The target was proline dehydrogenase from Actinomadura, of which the sequence used may represent a single domain. The binding site was a helical surface bearing both nonpolar and charged side chains.

Target sequence: MSFPWTNLITAGSTLIAALGGASLTALLSGRAESHRLAHERLMNRAHQRTEGYADFLRIAQADARLLGIAGFRFSHGVPDDEEAQKMIDEMSEIVVVFQGACARVEIVGSEAAASAARRVSEAAALVGQRLRISYLSGQPVDLDAGTAEHAELKRTIDQFSQLCRQELADAD

Starting minibinder, 67 residues: SVEEAKKEYEEALEKFDAYLKKFNKKVAETELNTSAGLLELIDDQEKLDKLEDKIEAAQKKLWRAEQ

The predicted pose of the binder on its target:
Amino acid sequence: MSFPWTNLITAGSTLIAALGGASLTALLSGRAESHRLAHERLMNRAHQRTEGYADFLRIAQADARLLGIAGFRFSHGVPDDEEAQKMIDEMSEIVVVFQGACARVEIVGSEAAASAARRVSEAAALVGQRLRISYLSGQPVDLDAGTAEHAELKRTIDQFSQLCRQELADAD
Amino acid sequence: SVEEAKKEYEEALEKFDAYLKKFNKKVAETELNTSAGLLELIDDQEKLDKLEDKIEAAQKKLWRAEQ
Repeated sequence: MSFPWTNLITAGSTLIAALGGASLTALLSGRAESHRLAHERLMNRAHQRTEGYADFLRIAQADARLLGIAGFRFSHGVPDDEEAQKMIDEMSEIVVVFQGACARVEIVGSEAAASAARRVSEAAALVGQRLRISYLSGQPVDLDAGTAEHAELKRTIDQFSQLCRQELADAD
Repeated sequence: SVEEAKKEYEEALEKFDAYLKKFNKKVAETELNTSAGLLELIDDQEKLDKLEDKIEAAQKKLWRAEQ
């Protein structure tokens, strides 16, 4: 009896897309977001820094959730073309927004925050690379290695969050 | 069993989905360019992470049941 992995992955992927969907849709609608940011050009540097951190954190968490779902799905075999294409499209959309969020932290954030964001980016790239290798080779993701890399990604995001708390406390 | 692990996974997803709907509504209402807004986002993300940990645990049970 075959297990209905497609139903579980689709439900999980739909939930992750819906979970980040409102935030990702707003961020992926860069034209509307660019007009809003232009109207707020008089915002002081502290607000720009805080907004940059919040945006990065939202995007990084959404990316990590999508990568986790994809990693679990690929550990059970490479998805068929339709399912794989949907997952790849979602990951590709996030990558562009994630790169922009990371660059914004480099510009407006503290040096410590920029360094922490780079560590998140590096950890996310490793998880994504494992998925791409699995897709191209047709070999499933090794569950233990994939789990370890995803856990490291979540740890780097937690480190970024802790830095944000510390910087806000210090600014008081 | 595989069916028990699947049920546990679906229940974990349901709890996560319920909290996320509340979170998305709150994010739409919150100014994220303030210290209070950023801290609230961080707190809510931590709660989502704990729920996600339950999903990951259920996923691992599914994998082991298949072996």

All structures and binding outcomes were predictions, with no experimental measurements behind them. Each variant was made from the current lead, initially the starting design, and changes always refer to binder residues.

## Variant 1: L39E+E46W

In the binder's second helix, L39 touched target L168 and E46 formed a salt bridge with target R165. The variant was predicted to be far less able to bind. No reliable complex emerged, possibly because a nonpolar contact and a charge pair were removed together.

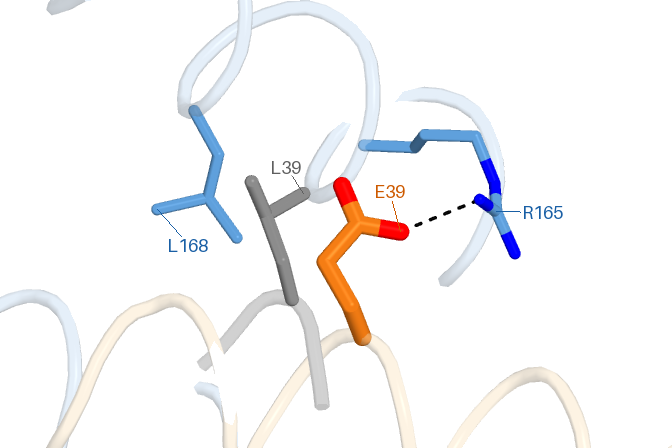
L39E beside target R165 and L168, with the old side chain in gray, the new one in orange and target residues in blue. Dashes in these pictures mark polar contacts in a single prediction; some don't hold up in repeat predictions, and the text doesn't count them.

## Variant 2: L38F+L48F

L38 sat among target T50, Y53, A54 and L168, while L48 lay against target R65. According to the prediction, the two phenylalanines made the binder far worse at holding the target. Its placement became uncertain; a rigid ring may not have fitted the space around L38.

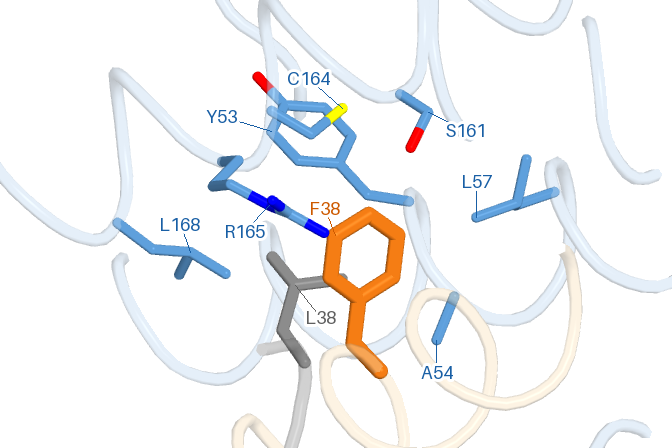
L38F with target Y53, A54, L57 and L168.

## Variant 3: D17N+L48P

D17, in the first helix, had no stable partner, and L48 touched target R65. In simulations, this variant was predicted to bind far less favorably than the current lead. No dependable pose was found, plausibly because proline, which lacks a backbone amide hydrogen, disrupted the second helix.

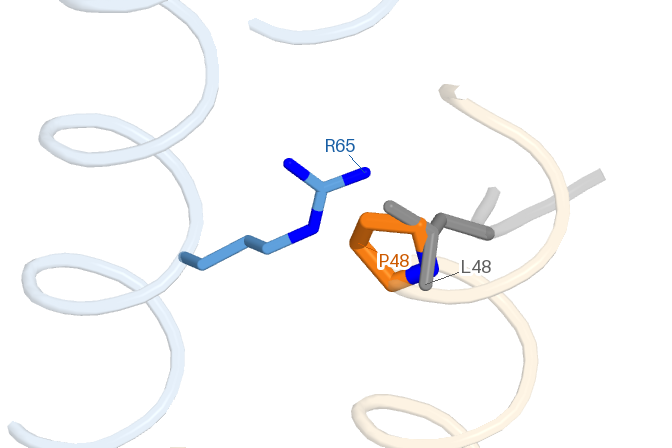
L48P beside target R65.

## Variant 4: L32Q+L38T

Loop residue L32 touched target A54, which also lined the L38 site. The pair was predicted to leave the binder much less able to bind. The binding mode was unresolved, suggesting that polar side chains served this largely nonpolar patch poorly.

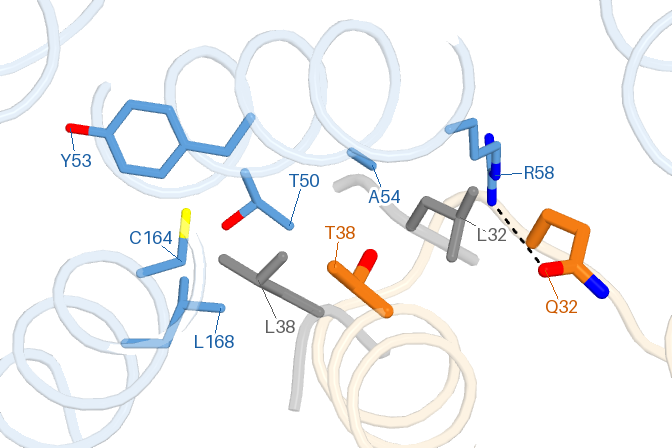
L38T and L32Q with target T50, Y53, A54, R58 and L168.

## Variant 5: L38Y+E66V

L38 contacted target T50, Y53, A54 and L168, whereas E66, near the binder's C-terminus, only grazed target F3. The prediction made this variant far worse at holding the target. It could not be placed reliably, and crowding by tyrosine seemed a likelier cause than the peripheral change.

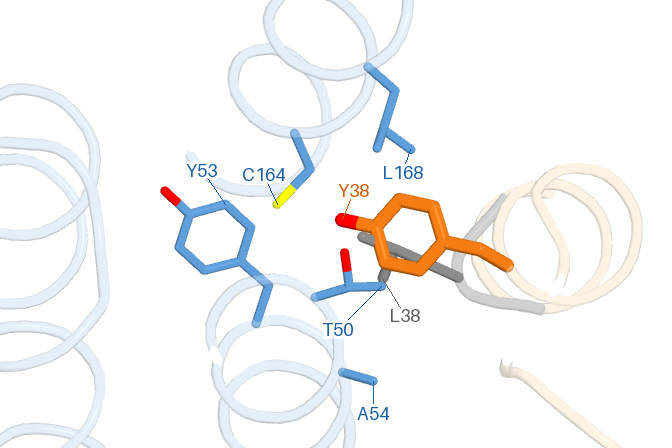
L38Y laid onto the earlier design's pose, with target T50, Y53, A54 and L168.

## Variant 6: D49N+W63Y

D49 formed a salt bridge with target R65, and W63 rested against target H76 and L143. The variant was predicted to bind more favorably, and it became the current lead. N49 hydrogen-bonded to target R65, Y63 retained target H76, and binder F16 gained target L15. Both changes preserved related chemistry, but these contacts did not clearly explain the gain.

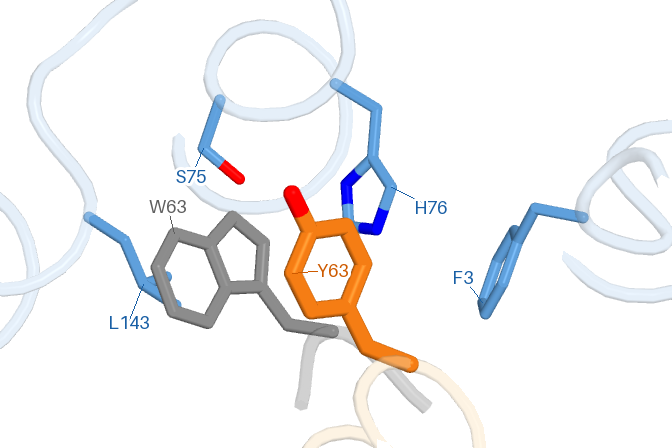
W63Y with target F3, S75, H76 and L143.

## Variant 7: Q45L+E66L

In the new lead, Q45 lay against target L57 and Q61, and E66 against target F3. The variant was predicted to bind about as well and was not retained. L45 kept the same partners, suggesting that leucine could stand in for glutamine, while L66 only brushed target F3.

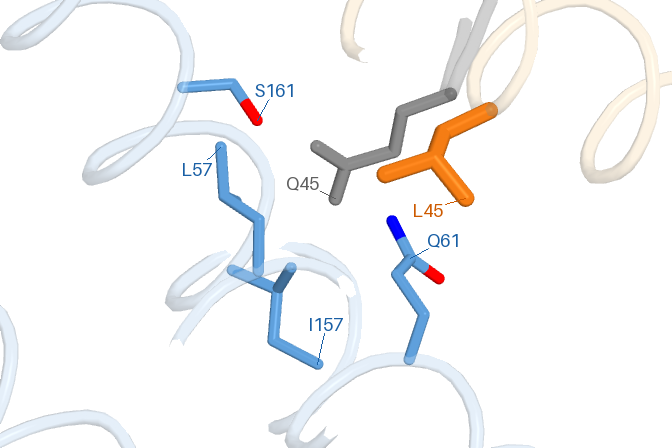
Q45L with target L57, Q61, I157 and S161.

## Variant 8: F16V+L38Y

F16 reached from the first helix to target L15 and R65, and L38 remained beside target Y53 and L168. According to the prediction, the changes left the binder far worse at holding the target. No credible pose resulted. As in variant 5, tyrosine may have been too large, although shortening F16 could also have contributed.

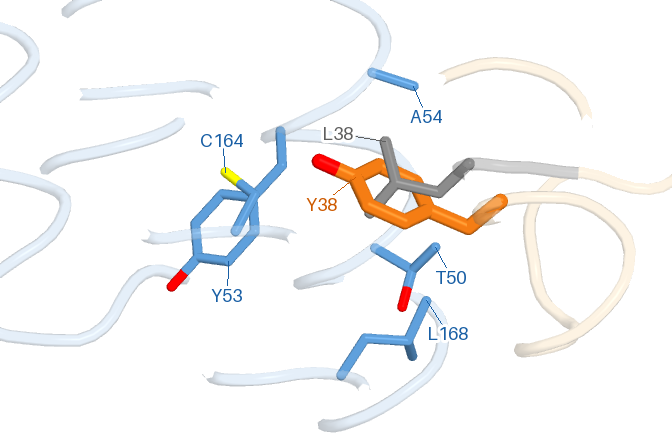
L38Y with target T50, Y53, A54 and L168.

## Variant 9: L20V+E52Q

L20 touched target L15 and L19, while E52 lay along target R65 and formed a salt bridge with it. The variant's computed binding was far less favorable than that of the current lead. Its contacts could not be assigned; lost charge attraction or valine's shorter reach and lower helix propensity may have been responsible.

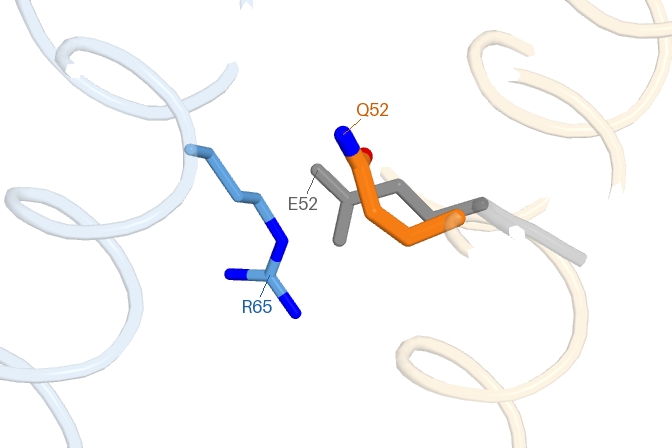
E52Q beside target R65.

## Variant 10: L13Y+I42Y

L13 touched target A11 from the first helix, and I42 touched target R165 from the second. The double tyrosine variant was predicted to be far less able to bind. The complex was poorly defined, perhaps because the bulky rings prevented close helix packing.

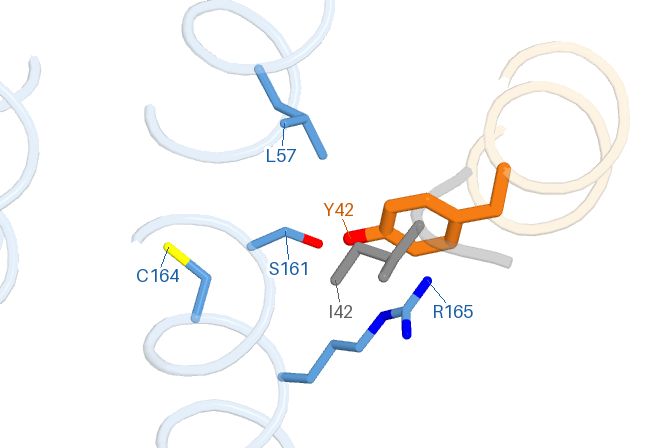
I42Y with target L57, S161, C164 and R165.

## Variant 11: L32Q+N49Y

L32 contacted target A54 and R58, and N49 hydrogen-bonded to target R65. In the prediction, the binder became much worse at holding the target. Q32 made only glancing contacts, Y49 lay against target K154 and I157, and binder L20 and L48 lost target L15 and R65, respectively. These losses apparently outweighed new polar contacts with target Q61 and D144.

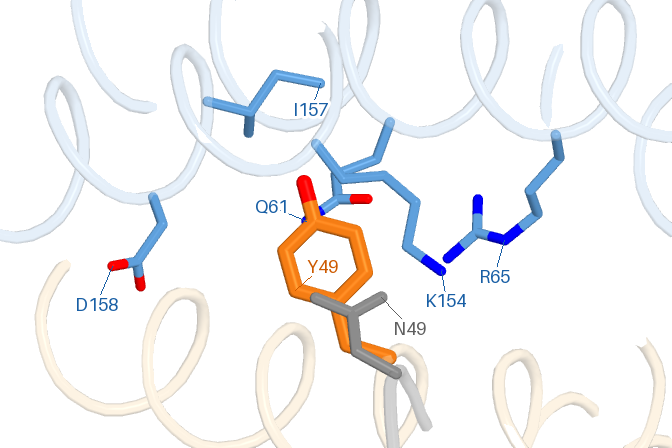
N49Y with target R65, K154 and I157.

## Variant 12: F16I+I42Q

F16 touched target L15 and R65, and I42 leaned on target R165. In simulations, the variant was predicted to bind far less favorably than the current lead. No trustworthy pose was obtained. Together with variant 10, this suggested that position 42 preferred a compact nonpolar residue, although neither variant isolated it.

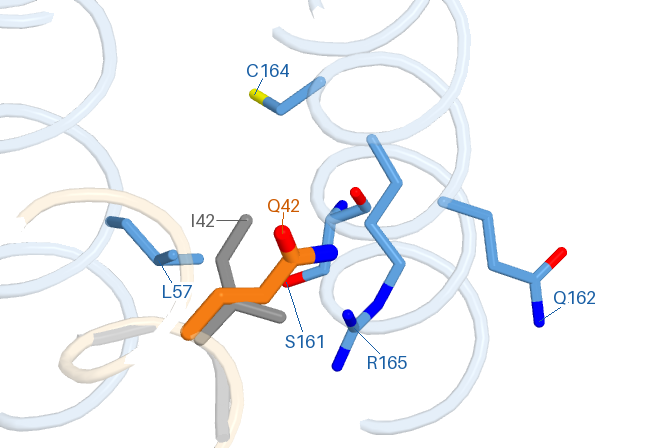
I42Q laid onto the earlier design's pose, with target L57, S161 and R165.

## Variant 13: Q45L+E56W

Q45 contacted target L57 and Q61, and E56 formed a salt bridge with target K154. The variant was predicted to be better able to bind and became the current lead. L45 kept both partners, W56 settled against target G68, I69 and H150, and binder K60 and R64 gained salt bridges with target D144. Since Q45L had appeared in the neutral variant 7, the broad packing surface of tryptophan was a plausible explanation, though E56W was not tested alone.

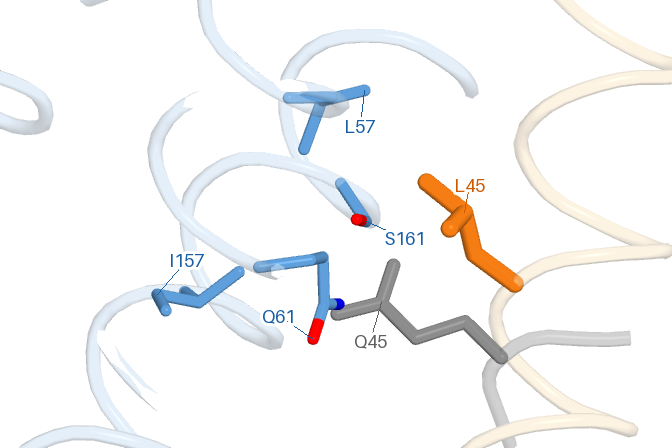
Q45L among target L57, Q61, I157 and S161.

## Variant 14: E46T+Q59Y

E46 paired with target R165 while lying near the like-charged target D158, and Q59 touched target F72. According to the prediction, the changes made the binder far worse at holding the target. The pose shifted and T46 had no lasting contact. Y59 met target L8 and F72 and hydrogen-bonded to target H76, but binder Y63 lost target F72. The missing salt bridge, also removed in variant 1, or displacement by the new ring may have been costly.

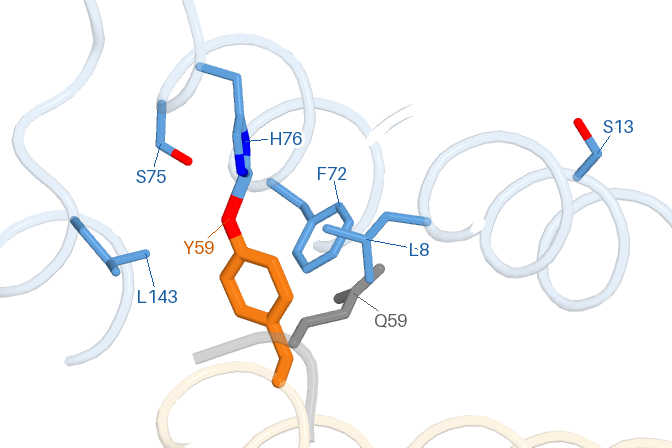
Q59Y with target L8, F72 and H76.

## Variant 15: I55K+K60I

I55 grazed target I16, while K60 touched target L143 and formed a salt bridge with target D144. The variant was predicted to bind more favorably and became the current lead. K55 had no stable partner, and I60 only brushed target F72, L143 and T147, which did little to explain the result. The benefit may have been indirect, as binder I42 gained target S161 and binder W56 gained target F72.

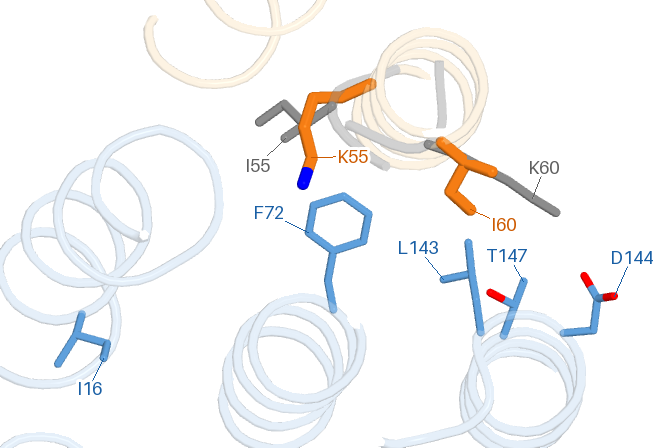
K60I and I55K with target I16, F72, L143, D144 and T147.

## Variant 16: W56V+Y63W

W56 covered target G68, I69, F72 and H150, and Y63 touched target F72, H76 and L143. The variant was predicted to be less able to bind. V56 made no persistent contact, whereas W63 kept the tyrosine's partners and added a hydrogen bond to target H76. The contacts therefore suggested that valine was too short to replace the ring at position 56.

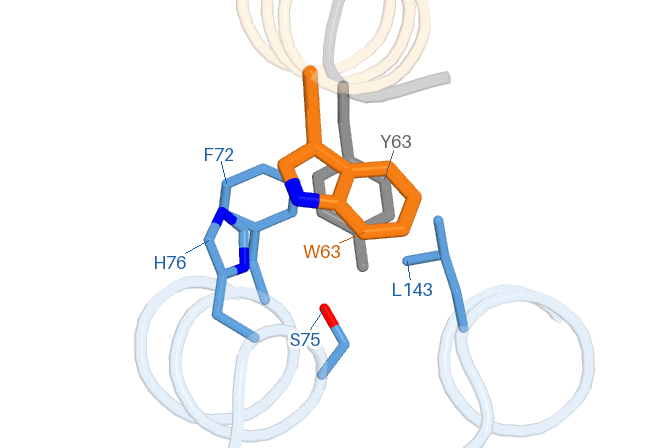
Y63W with target F72, S75, H76 and L143.

## Variant 17: N24D+N33T

N24, in the first helix, had no regular partner, and loop residue N33 touched target H47. The prediction left the binder about equally good at holding the target, so the current lead stood. D24 remained unengaged, and T33 touched target H47 and E51, consistent with tolerance for small polar residues at the edge of the site.

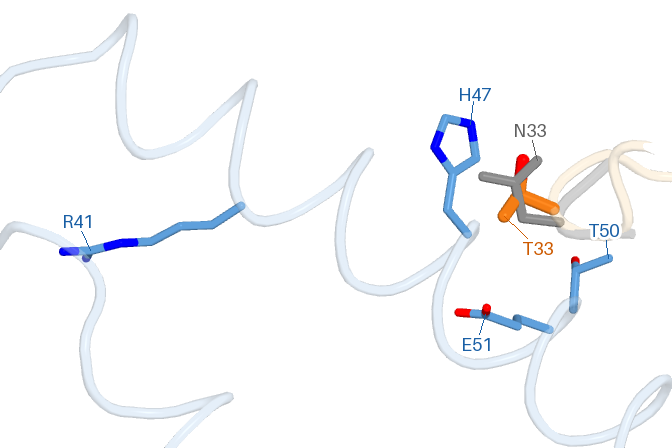
N33T with target R41, H47, T50 and E51.

## Variant 18: N24D+N49D

N24 lacked a stable contact, and N49 by now only grazed target Q61 and K154. In simulations, the variant was predicted to bind about as favorably as the current lead, and it was not adopted. D24 again found no partner, while D49 formed a salt bridge with target K154. That pairing may have added little because binder E52 and D53 already engaged the same lysine.

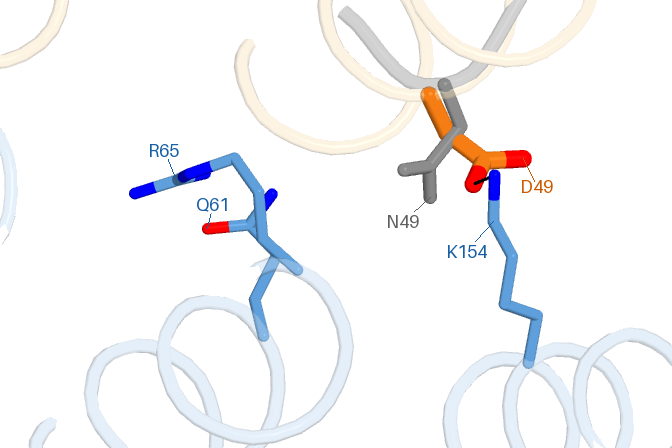
N49D with target Q61, R65 and K154.

## Variant 19: Y9I+E52P

Y9, in the first helix, made no consistent target contact, and E52 paired with target K154. The variant was predicted to be far less able to bind. No reliable complex emerged. Proline removed a charge and probably distorted the second helix, while Y9I may have disturbed the binder's own packing.

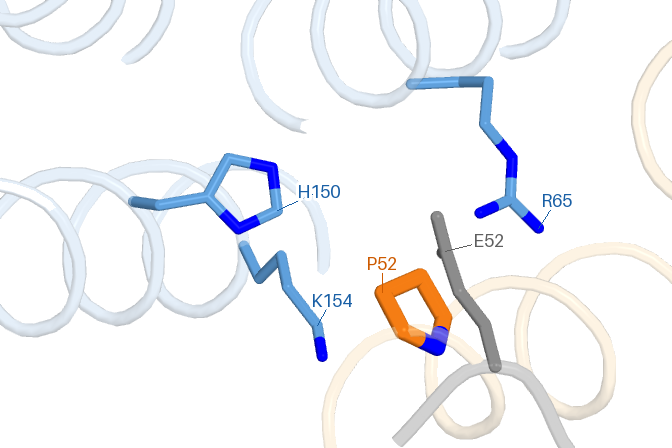
E52P with target R65, H150 and K154.

## Final design and target preferences

Variant 15 was the best overall. It carried Q45L+D49N+I55K+E56W+K60I+W63Y and was predicted to bind far better than the starting design, with a confidently modelled interface.

Final sequence: SVEEAKKEYEEALEKFDAYLKKFNKKVAETELNTSAGLLELIDDLEKLNKLEDKKWAAQIKLYRAEQ

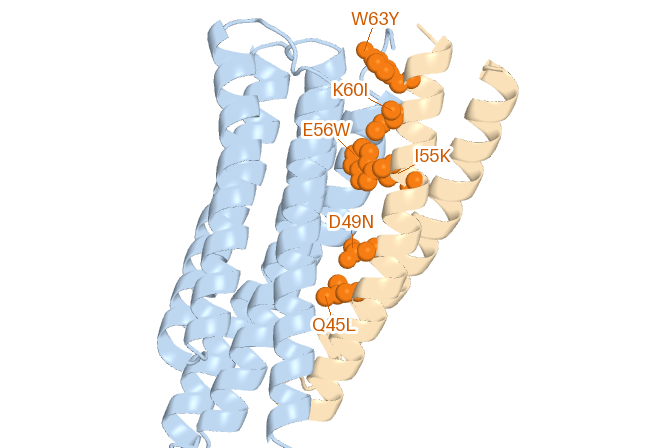
The final complex, with the target in pale blue, the binder in pale orange and side chains that differ from the start as orange spheres.

The predictions favored an interface carried mainly by the binder's second helix. At one end, aliphatic L38, L39, L41, I42 and L45, together with loop residue L32, covered the surface around target A54, L57 and L168. Acidic residues met the target's basic ones, with D43 and E46 pairing with target R165, and E52 and D53 with target K154. At the other end, aromatic W56 and Y63 joined Q59 around target F72, and basic R64 paired with target D144. Small polar alternatives appeared acceptable at binder positions 24, 33 and 49.

Because changes came in pairs, preferences at single positions remained inferences. The predictions disfavored variants with aromatic or polar residues at binder positions 38 and 42, glutamine at 32, tyrosine at 49 or 59, or a smaller side chain at 16 or 56. They also argued against removing the acids at 46 and 52 or placing proline in the second helix.